Reading the interface between a minibinder and a NUDIX protein

The surface covered by this binder ran across strands, loops and a helix of a NUDIX domain-containing protein from Microbacteriaceae. It was rich in aromatic side chains, with several arginines among them.

Here is the target: MTRATHDSSARRPRGPEDVWVEGPQGRFWGSFGAAGLLVRSADAVLLQLRAEWSHFGGTWGIPGGARKAGETAEQAALREADEEAGVPPEQVVVTGELAFDLGYWSYTTVIGEVAERFEPILGDAESTRLEWVAIAEVEGLPLHPAFAASWPELRSRLS

And here is the 64-residue starting binder: QSLPEQVEAAVAEVKRKKRESGEKEYDGVVALTDPKTGKTHRIALDTDPDDDDIVYLLNAGASR

Predicted structure:
Amino acid sequence: MTRATHDSSARRPRGPEDVWVEGPQGRFWGSFGAAGLLVRSADAVLLQLRAEWSHFGGTWGIPGGARKAGETAEQAALREADEEAGVPPEQVVVTGELAFDLGYWSYTTVIGEVAERFEPILGDAESTRLEWVAIAEVEGLPLHPAFAASWPELRSRLS
Amino acid sequence: QSLPEQVEAAVAEVKRKKRESGEKEYDGVVALTDPKTGKTHRIALDTDPDDDDIVYLLNAGASR
């Protein structure tokens, strides 16, 4: 069994990674850092639409979340994408990453590709849609601010 | 200035702007250059509507 079950109806207990950390450099989510997955198939990337009631609701981003203790960024990104969007980790070829690393915290966007588009599956209530979006069209969508900030560099890495 | 020092300064600047103007339309995205690698990082910051002393370092996967 290489794919997580879709049990989004029950809130899982928080682990030690699921915390806000405070410091003079601001507040950030994930005591072991965070990671997300930007996965492409040909000229499209998989994006998720945040629920309107959430922070930055109605904006598009990528699946991701806090890294677990001992997890690499790649492992966390693949796990989160499987859980949130049904991305089959065994079909993803990781081709690179864009890391923002402060030492005490990091956020990593893992870049991968699949040879064949899979049908994404909503895995939680905080996203309402999953779409393969043409790379050329991404900038025209309302984007989550963190994703928008990284997109110019991410796009250059997809070329 | 190291990346952590640049982030601390950016956070302080966001707090200052919010306190001084109450401005709702400000650029919460900053460009920082890592002196070790020469790479430029663009990061998004957000303020808390209920606490002027809180600035969030955003990531697309944050659950909150």
């Amino acid at each position: 069994m290489t794919r997580a079950t879709h049990d989004s109806s029950a809130r899982r207990p928080r682990g030690p990674e699921d915390v806000w950390v405070e410091g003079p450099q601001g507040r950030f989510w994930g005591s072991f850092g965070a990671a997300g997955l930007l996965v492409r198939s040909a000229d499209a990337v998989l994006l998720q639409l945040r629920a309107e009631w959430s922070h930055f609701g109605g904006t598009w981003g990528i699946p991701g979340g806090a890294r677990k203790a001992g997890e690499t960024a790649e492992q966390a990104a693949l796990r989160e994408a499987d859980e949130e969007a049904g991305v089959p980790p065994e079909q993803v070829v990781v081709t690179g990453e864009l890391a923002f690393d402060l030492g005490y915290w990091s956020y990593t966007t893992v870049i991968g590709e699949v040879a064949e588009r899979f049908e994404p599956i909503l895995g939680d209530a905080e996203s309402t849609r999953l779409e393969w979006v043409a790379i050329a069209e991404v900038e025209g969508l309302p984007l989550h601010p963190a994703f928008a900030a990284s997109w110019p560099e991410l796009r250059s890495r997809l070329s | 200035q190291s990346l952590p020092e640049q982030v601390e300064a950016a956070v302080a600047e966001v707090k200052r702007k919010k306190r001084e103007s109450g401005e709702k339309e400000y650029d919460g995205v900053v460009a920082l250059t890592d002196p070790k690698t020469g790479k430029t990082h663009r990061i998004a910051l957000d303020t808390d509507p209920d606490d002027d002393d809180i600035v969030y370092l955003l990531n697309a996967g944050a659950s909150r």

Every structure was computed, and each swap's effect was inferred from the modelled interface rather than measured. Each variant was built on and compared with the best design so far, which we will call the reference. Swapped residues always belong to the binder, and the residues they touch to the target.

We begin with Lys39→Gln and Ala60→Pro. Lys39, on the second strand, sat near the target's Arg157, while Ala60, in the tail, rested against Ile62 and Phe147. The pair was expected to help and became the reference. Gln39 hydrogen-bonded to Arg157 and touched Leu98, and Pro60 added Tyr107 and Ala146 as partners. Relief of charge repulsion and a snugger tail may both have contributed.

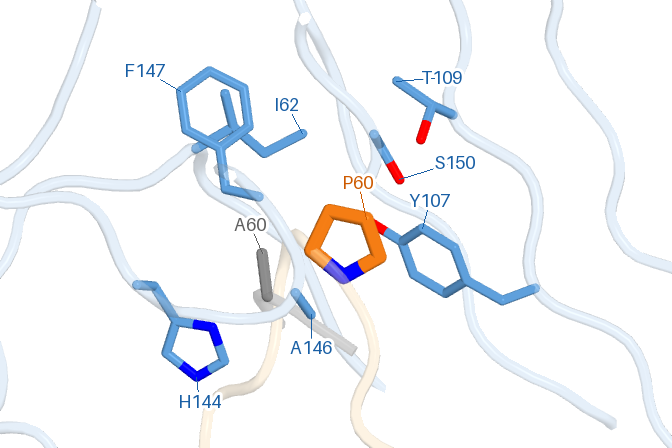
Ala60→Pro, with the old side chain gray, the new one orange, and target residues including Ile62, Tyr107 and Phe147 blue. The close-ups each come from a single predicted structure, whose polar contacts are dashed; the text follows the consensus of the predictions, so the two can differ.

Next came Leu3→Arg, Ile54→Leu and Arg64→Glu. Leu3, on the helix, lay against the target's Phe100 and Leu102, loop residue Ile54 against Arg27, and the terminal Arg64 against Trp20 and Trp29, near Arg14. Together the swaps were expected to hurt badly. The binder could no longer be placed reliably, leaving no contacts to explain why.

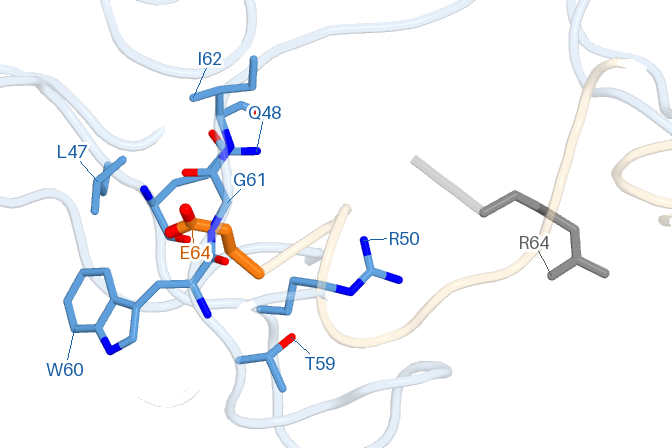
Arg64→Glu, with the variant laid onto the reference pose, beside target Arg50, Trp60 and Ile62.

Another variant paired Leu3→Asn, at that same hydrophobic contact, with Ala62→Trp, where the tail's backbone hydrogen-bonded to the target's Arg50. This too was expected to do great harm, and its placement was again uncertain. Both variants had made position 3 polar, suggesting a need for a hydrophobic residue there, though the bulky tryptophan could also have been responsible.

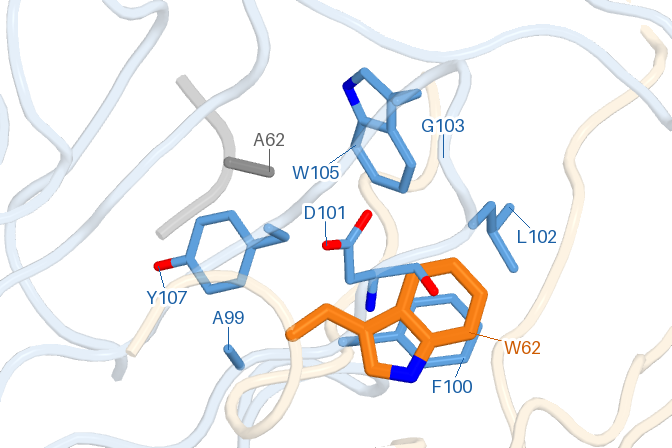
Ala62→Trp, with the variant overlaid on the reference pose, beside target Phe100, Trp105 and Tyr107.

Then came Val11→Asn and Gln39→Tyr. Val11, on the helix, touched the target's Gln25, and Gln39 bonded to Arg157. The combination was expected to hurt. Asn11 hydrogen-bonded to the Gln25 backbone, while Tyr39 lay against Leu98 and Glu153 without bonding to Arg157, a plausible source of the cost.

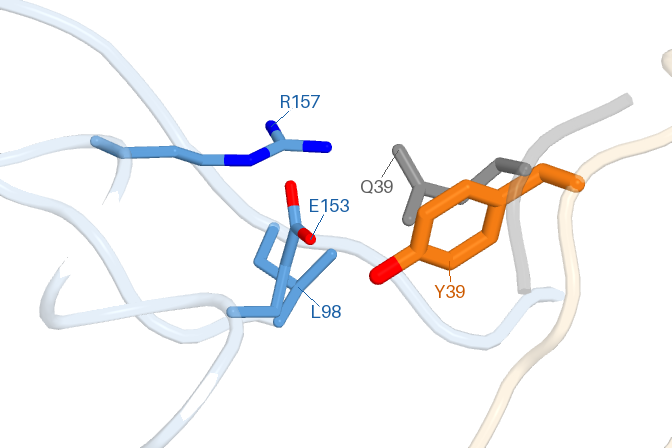
Gln39→Tyr beside target Leu98, Glu153 and Arg157.

Now consider Tyr56→His, Leu57→Val and Ser63→Pro. On the third strand, Tyr56 touched the target's Trp20 and Arg27, and Leu57 touched Gly26 and Trp105; in the tail, Ser63 only grazed the surface. Little net change was expected, so the reference stayed. His56 kept only Arg27, Val57 turned to Phe28 while retaining a backbone bond to Arg27, and Pro63 met Trp29. The preserved strand pairing may explain the tolerance.

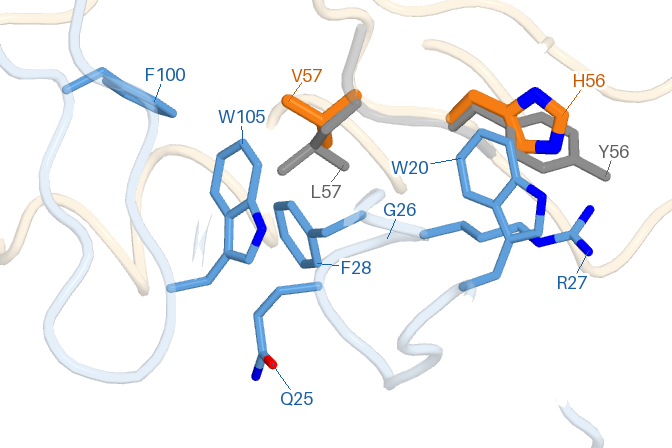
Leu57→Val and Tyr56→His among target Trp20, Arg27, Phe28 and Trp105.

Tyr56→Met, on its own, replaced the ring lying against the target's Trp20 and Arg27. It was expected to hurt severely. Met56 went to Phe28 and Phe100, the binder shifted, and its Asp46 lost a hydrogen bond to His55. A flat ring, well suited to lying against tryptophan and arginine, probably helped hold the strand in place.

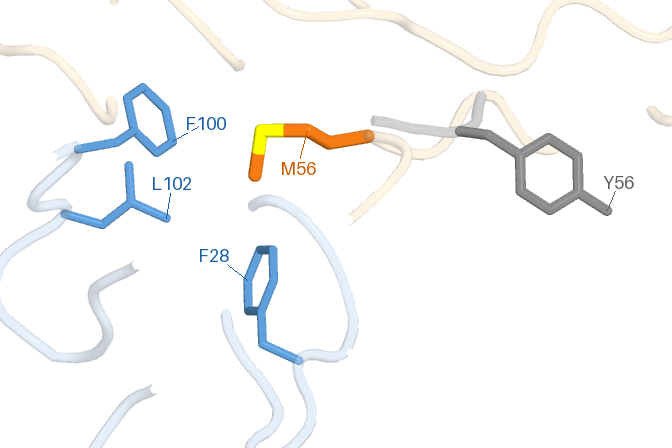
Tyr56→Met, with the old binder laid onto the new pose, near target Phe28, Phe100 and Leu102.

The next variant combined Glu8→Gln, Asp46→Glu and Leu57→Val. Glu8, on the helix, touched the target's Gln25; Asp46, on the second strand, engaged His55 and Phe56; and Leu57 lay against Gly26 and Trp105. The set was expected neither to help nor to hurt, and was not kept. Gln8 and Glu46 held the same partners, as conservative swaps often do, and Val57 again found Phe28.

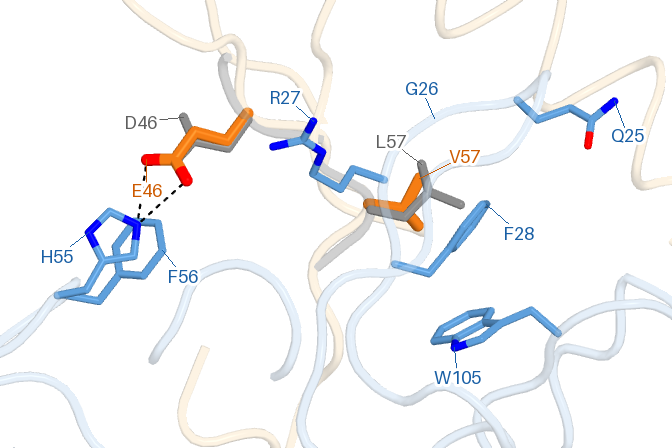
Leu57→Val and Asp46→Glu with target Arg27, Phe28, His55 and Phe56.

Val7→Leu enlarged a helix residue that touched the target's Gln25 and Leu102. This swap was expected to help, and it entered the reference. Leu7 had the same neighbors, while the binder's Ser63 gained a hydrogen bond to the backbone of target Gly64. Leucine may have filled the space better, though the contacts alone did not settle that.

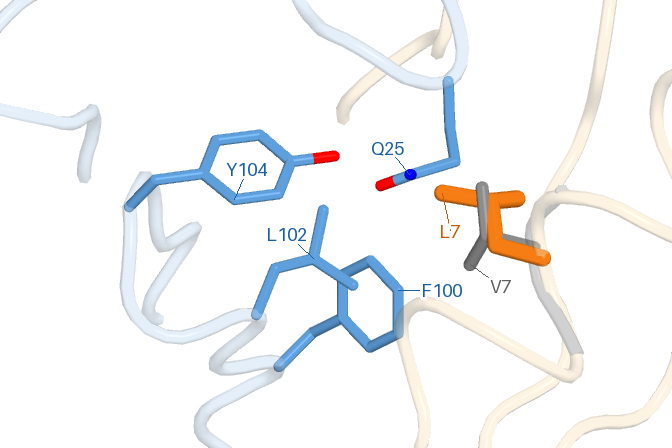
Val7→Leu among target Gln25, Phe100, Leu102 and Tyr104.

Back on the second strand came Gln39→Arg and His41→Gln. Gln39 bonded to the target's Arg157, and His41 lay against Leu98 and Phe100 while bonding to the Ala99 backbone. The expectation was that these would hurt. Arg39 put a positive charge beside Arg157, and Gln41 retained only Phe100, so either repulsion or lost contact could have been the cause.

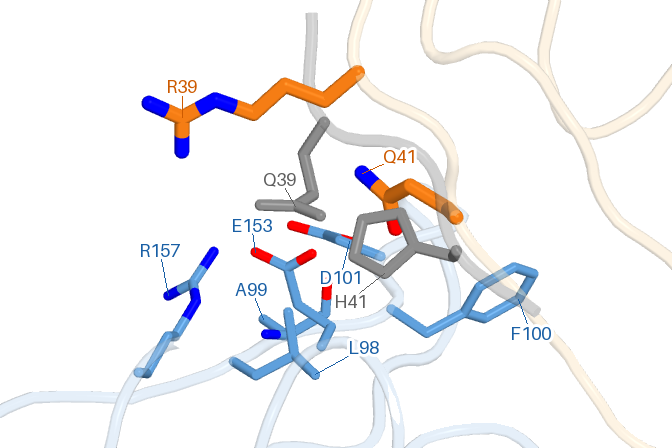
His41→Gln and Gln39→Arg near target Leu98, Ala99, Phe100 and Arg157.

Gln39→Lys, alone, restored the starting residue where glutamine touched the target's Leu98 and Glu153 and bonded to Arg157. It was expected to hurt. Lysine gave up those contacts and brought like charges together. This isolated the value of Gln39, which likely came from offering the arginine a neutral hydrogen-bond partner.

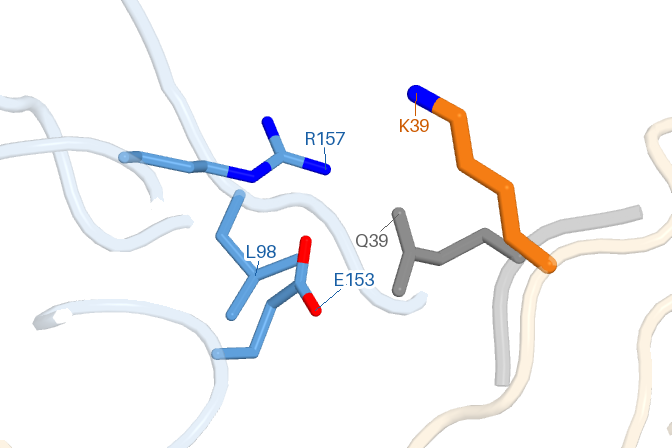
Gln39→Lys with target Leu98, Glu153 and Arg157.

Asp27→Val, Asp46→Glu and Ser63→Pro came together. Asp27, on the first strand, had no steady partner; Asp46 bonded to the target's His55, and Ser63 to Gly64 and Glu84. Expected to help as a group, all three were carried forward. Val27 reached Phe56 and Pro145, Glu46 kept the His55 bond and lay against His55 and Phe56, and Pro63 met Trp20 and Trp29 while its backbone bonded to Arg50. Since the other two swaps had appeared in neutral variants, valine's new hydrophobic contact was the likeliest contributor, though it was not tested alone.

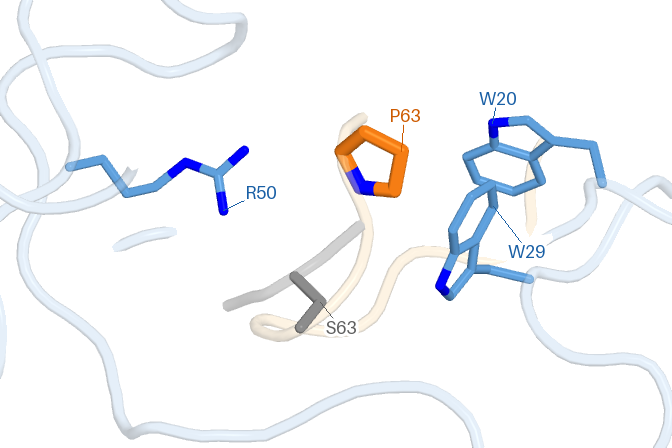
Ser63→Pro, with the old binder laid onto the new pose, beside target Trp20, Trp29 and Arg50.

Pro63→Ser then removed the proline from the target's Trp20, Trp29 and Arg50. This was expected to make little difference, and the reference kept proline. Ser63 only brushed the target, but the binder's Gly61 regained a backbone bond to Tyr107, perhaps in compensation. The preceding gain apparently did not depend on Pro63.

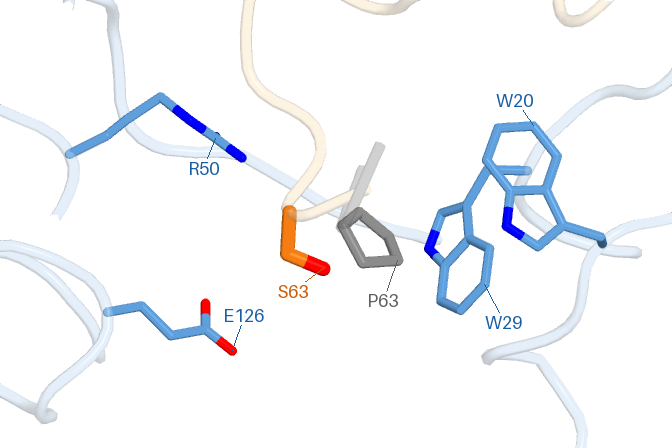
Pro63→Ser near target Trp20, Trp29, Arg50 and Glu126.

Next were Leu7→Ile, Glu8→Lys and Asn59→Arg. Leu7 touched the target's Gln25 and Leu102, Glu8 hardly reached Gln25, and Asn59, in the tail, rested on Tyr107. These were expected to hurt greatly. Ile7 added Phe100, Lys8 stayed peripheral and Arg59 added Trp29, but the binder moved and its Pro60 lost a backbone bond to Arg50. The long arginine may have displaced the tail, although no swap was isolated.

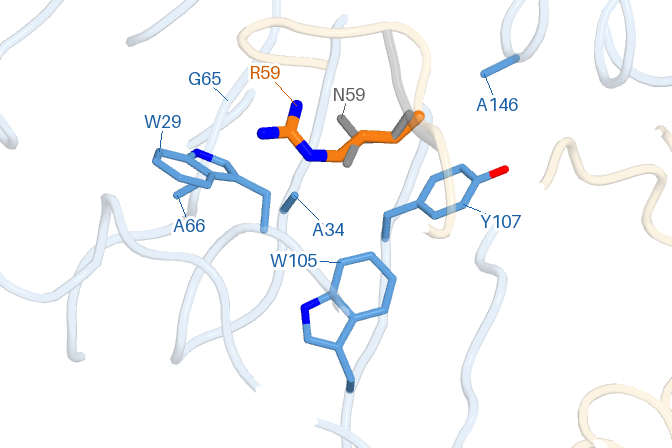
Asn59→Arg among target Trp29, Trp105 and Tyr107.

Val29→Glu and Tyr56→Phe changed a first-strand residue on the target's Ala149 and the ring on Trp20 and Arg27. The pair was expected to hurt. Glu29 still touched Ala149, but Phe56 moved toward Phe28, Leu102 and Trp105, taking over the backbone bond to Arg27 from the binder's Val55. New salt bridges from binder Asp48 and Asp53 to Arg27 did not make up the difference. A slipped strand, or a charge on a nonpolar patch, could explain the result.

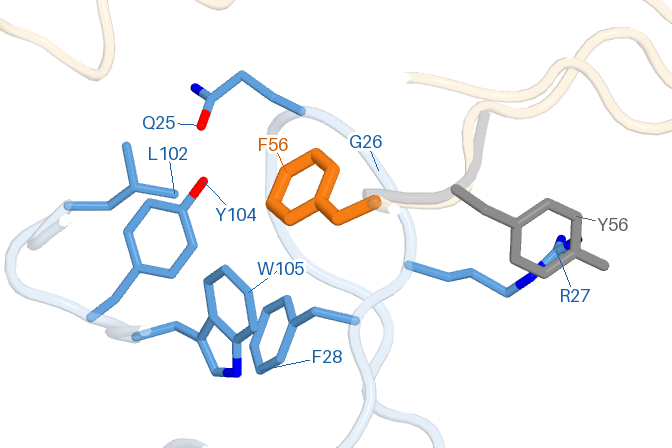
Tyr56→Phe with target Arg27, Phe28, Leu102 and Trp105.

Another variant carried Leu32→Met, Val55→Met and Tyr56→Arg. Leu32, on the first strand, touched the target's Phe100, Val55 paired with the Arg27 backbone, and Tyr56 lay against Trp20 and Arg27. Here the expected harm was large. Both methionines preserved the old contacts, but Arg56, still on Trp20, brought its charge close to Arg27. The binder shifted, plausibly through repulsion, and its Pro60 left Ile62 and Phe147.

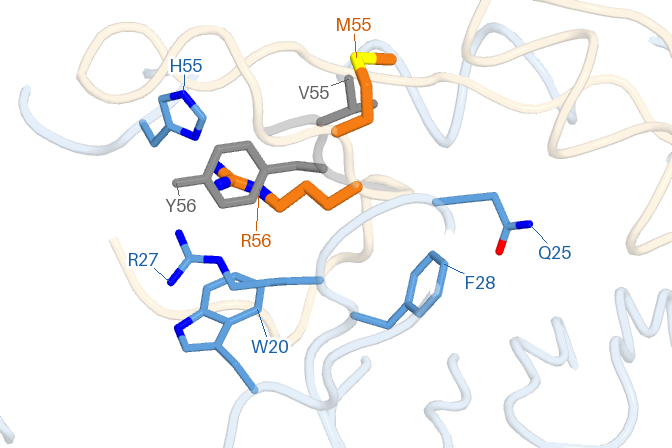
Tyr56→Arg and Val55→Met beside target Trp20, Arg27 and Phe28.

Take Arg42→Tyr and Gly61→Leu. Arg42, on the second strand, touched the target's Ala149, and Gly61, in the tail, skimmed Trp29, Gly64 and Gly65. This variant was expected to hurt. Tyr42 kept Ala149, and Leu61 reached a broad patch including Ala34, Ile62 and Tyr107, but the binder's Pro60 lost Ile62 and its Val27 lost Pro145. The added bulk may have disturbed more useful packing.

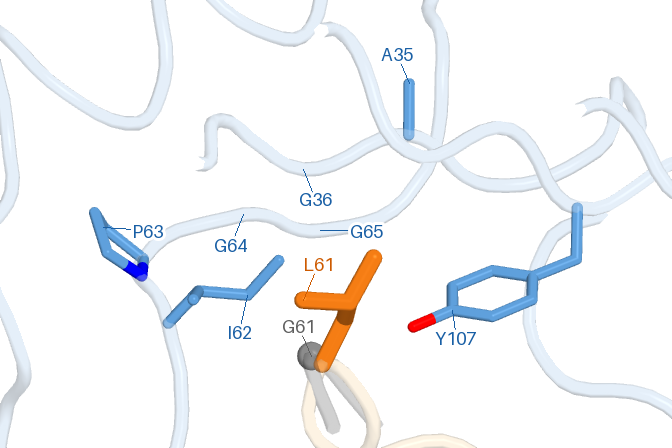
Gly61→Leu among target Ile62, Gly64, Gly65 and Tyr107.

The best design overall therefore carried Val7→Leu, Asp27→Val, Lys39→Gln, Asp46→Glu, Ala60→Pro and Ser63→Pro. It was predicted to be far better than the start, with a confidently modelled interface.

Its sequence was: QSLPEQLEAAVAEVKRKKRESGEKEYVGVVALTDPKTGQTHRIALETDPDDDDIVYLLNPGAPR

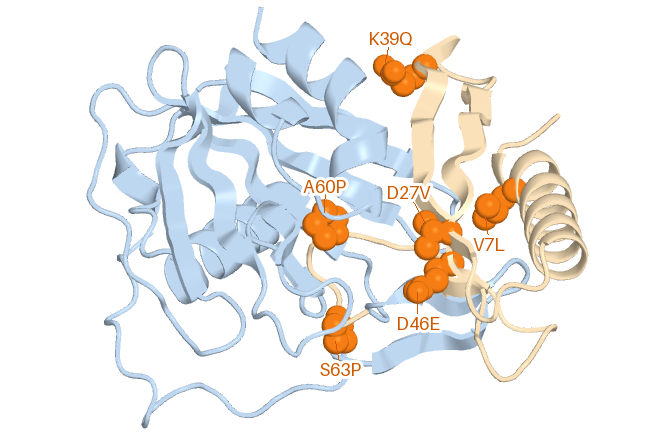
The whole final complex, with the target pale blue, the binder pale orange and side chains that differ from the start as orange spheres.

So what did this target want? The predictions favored hydrophobic side chains at binder positions 3, 7, 32 and 43 over the target's Phe100 and Leu102, with leucine preferred to valine at 7. They favored neutral glutamine at 39 facing Arg157, and backbone pairing from 55 and 57 to Arg27. Between those two, a ring with a polar group seemed to suit position 56: tyrosine, or histidine in one combination. On evidence from combined swaps, they also favored valine at 27 against Phe56 and Pro145, histidine at 41, proline at 60 and glycine at 61. Position 46 reached His55 with either acidic residue, and 63 accepted serine or proline.

The predictions argued against positive charges beside the target's Arg157 or Arg27 and against methionine at binder position 56, and less certainly against polar residues at 3 or bulk at 59, 61 and 62. Extra contacts were not favored when they came with a displaced strand or tail.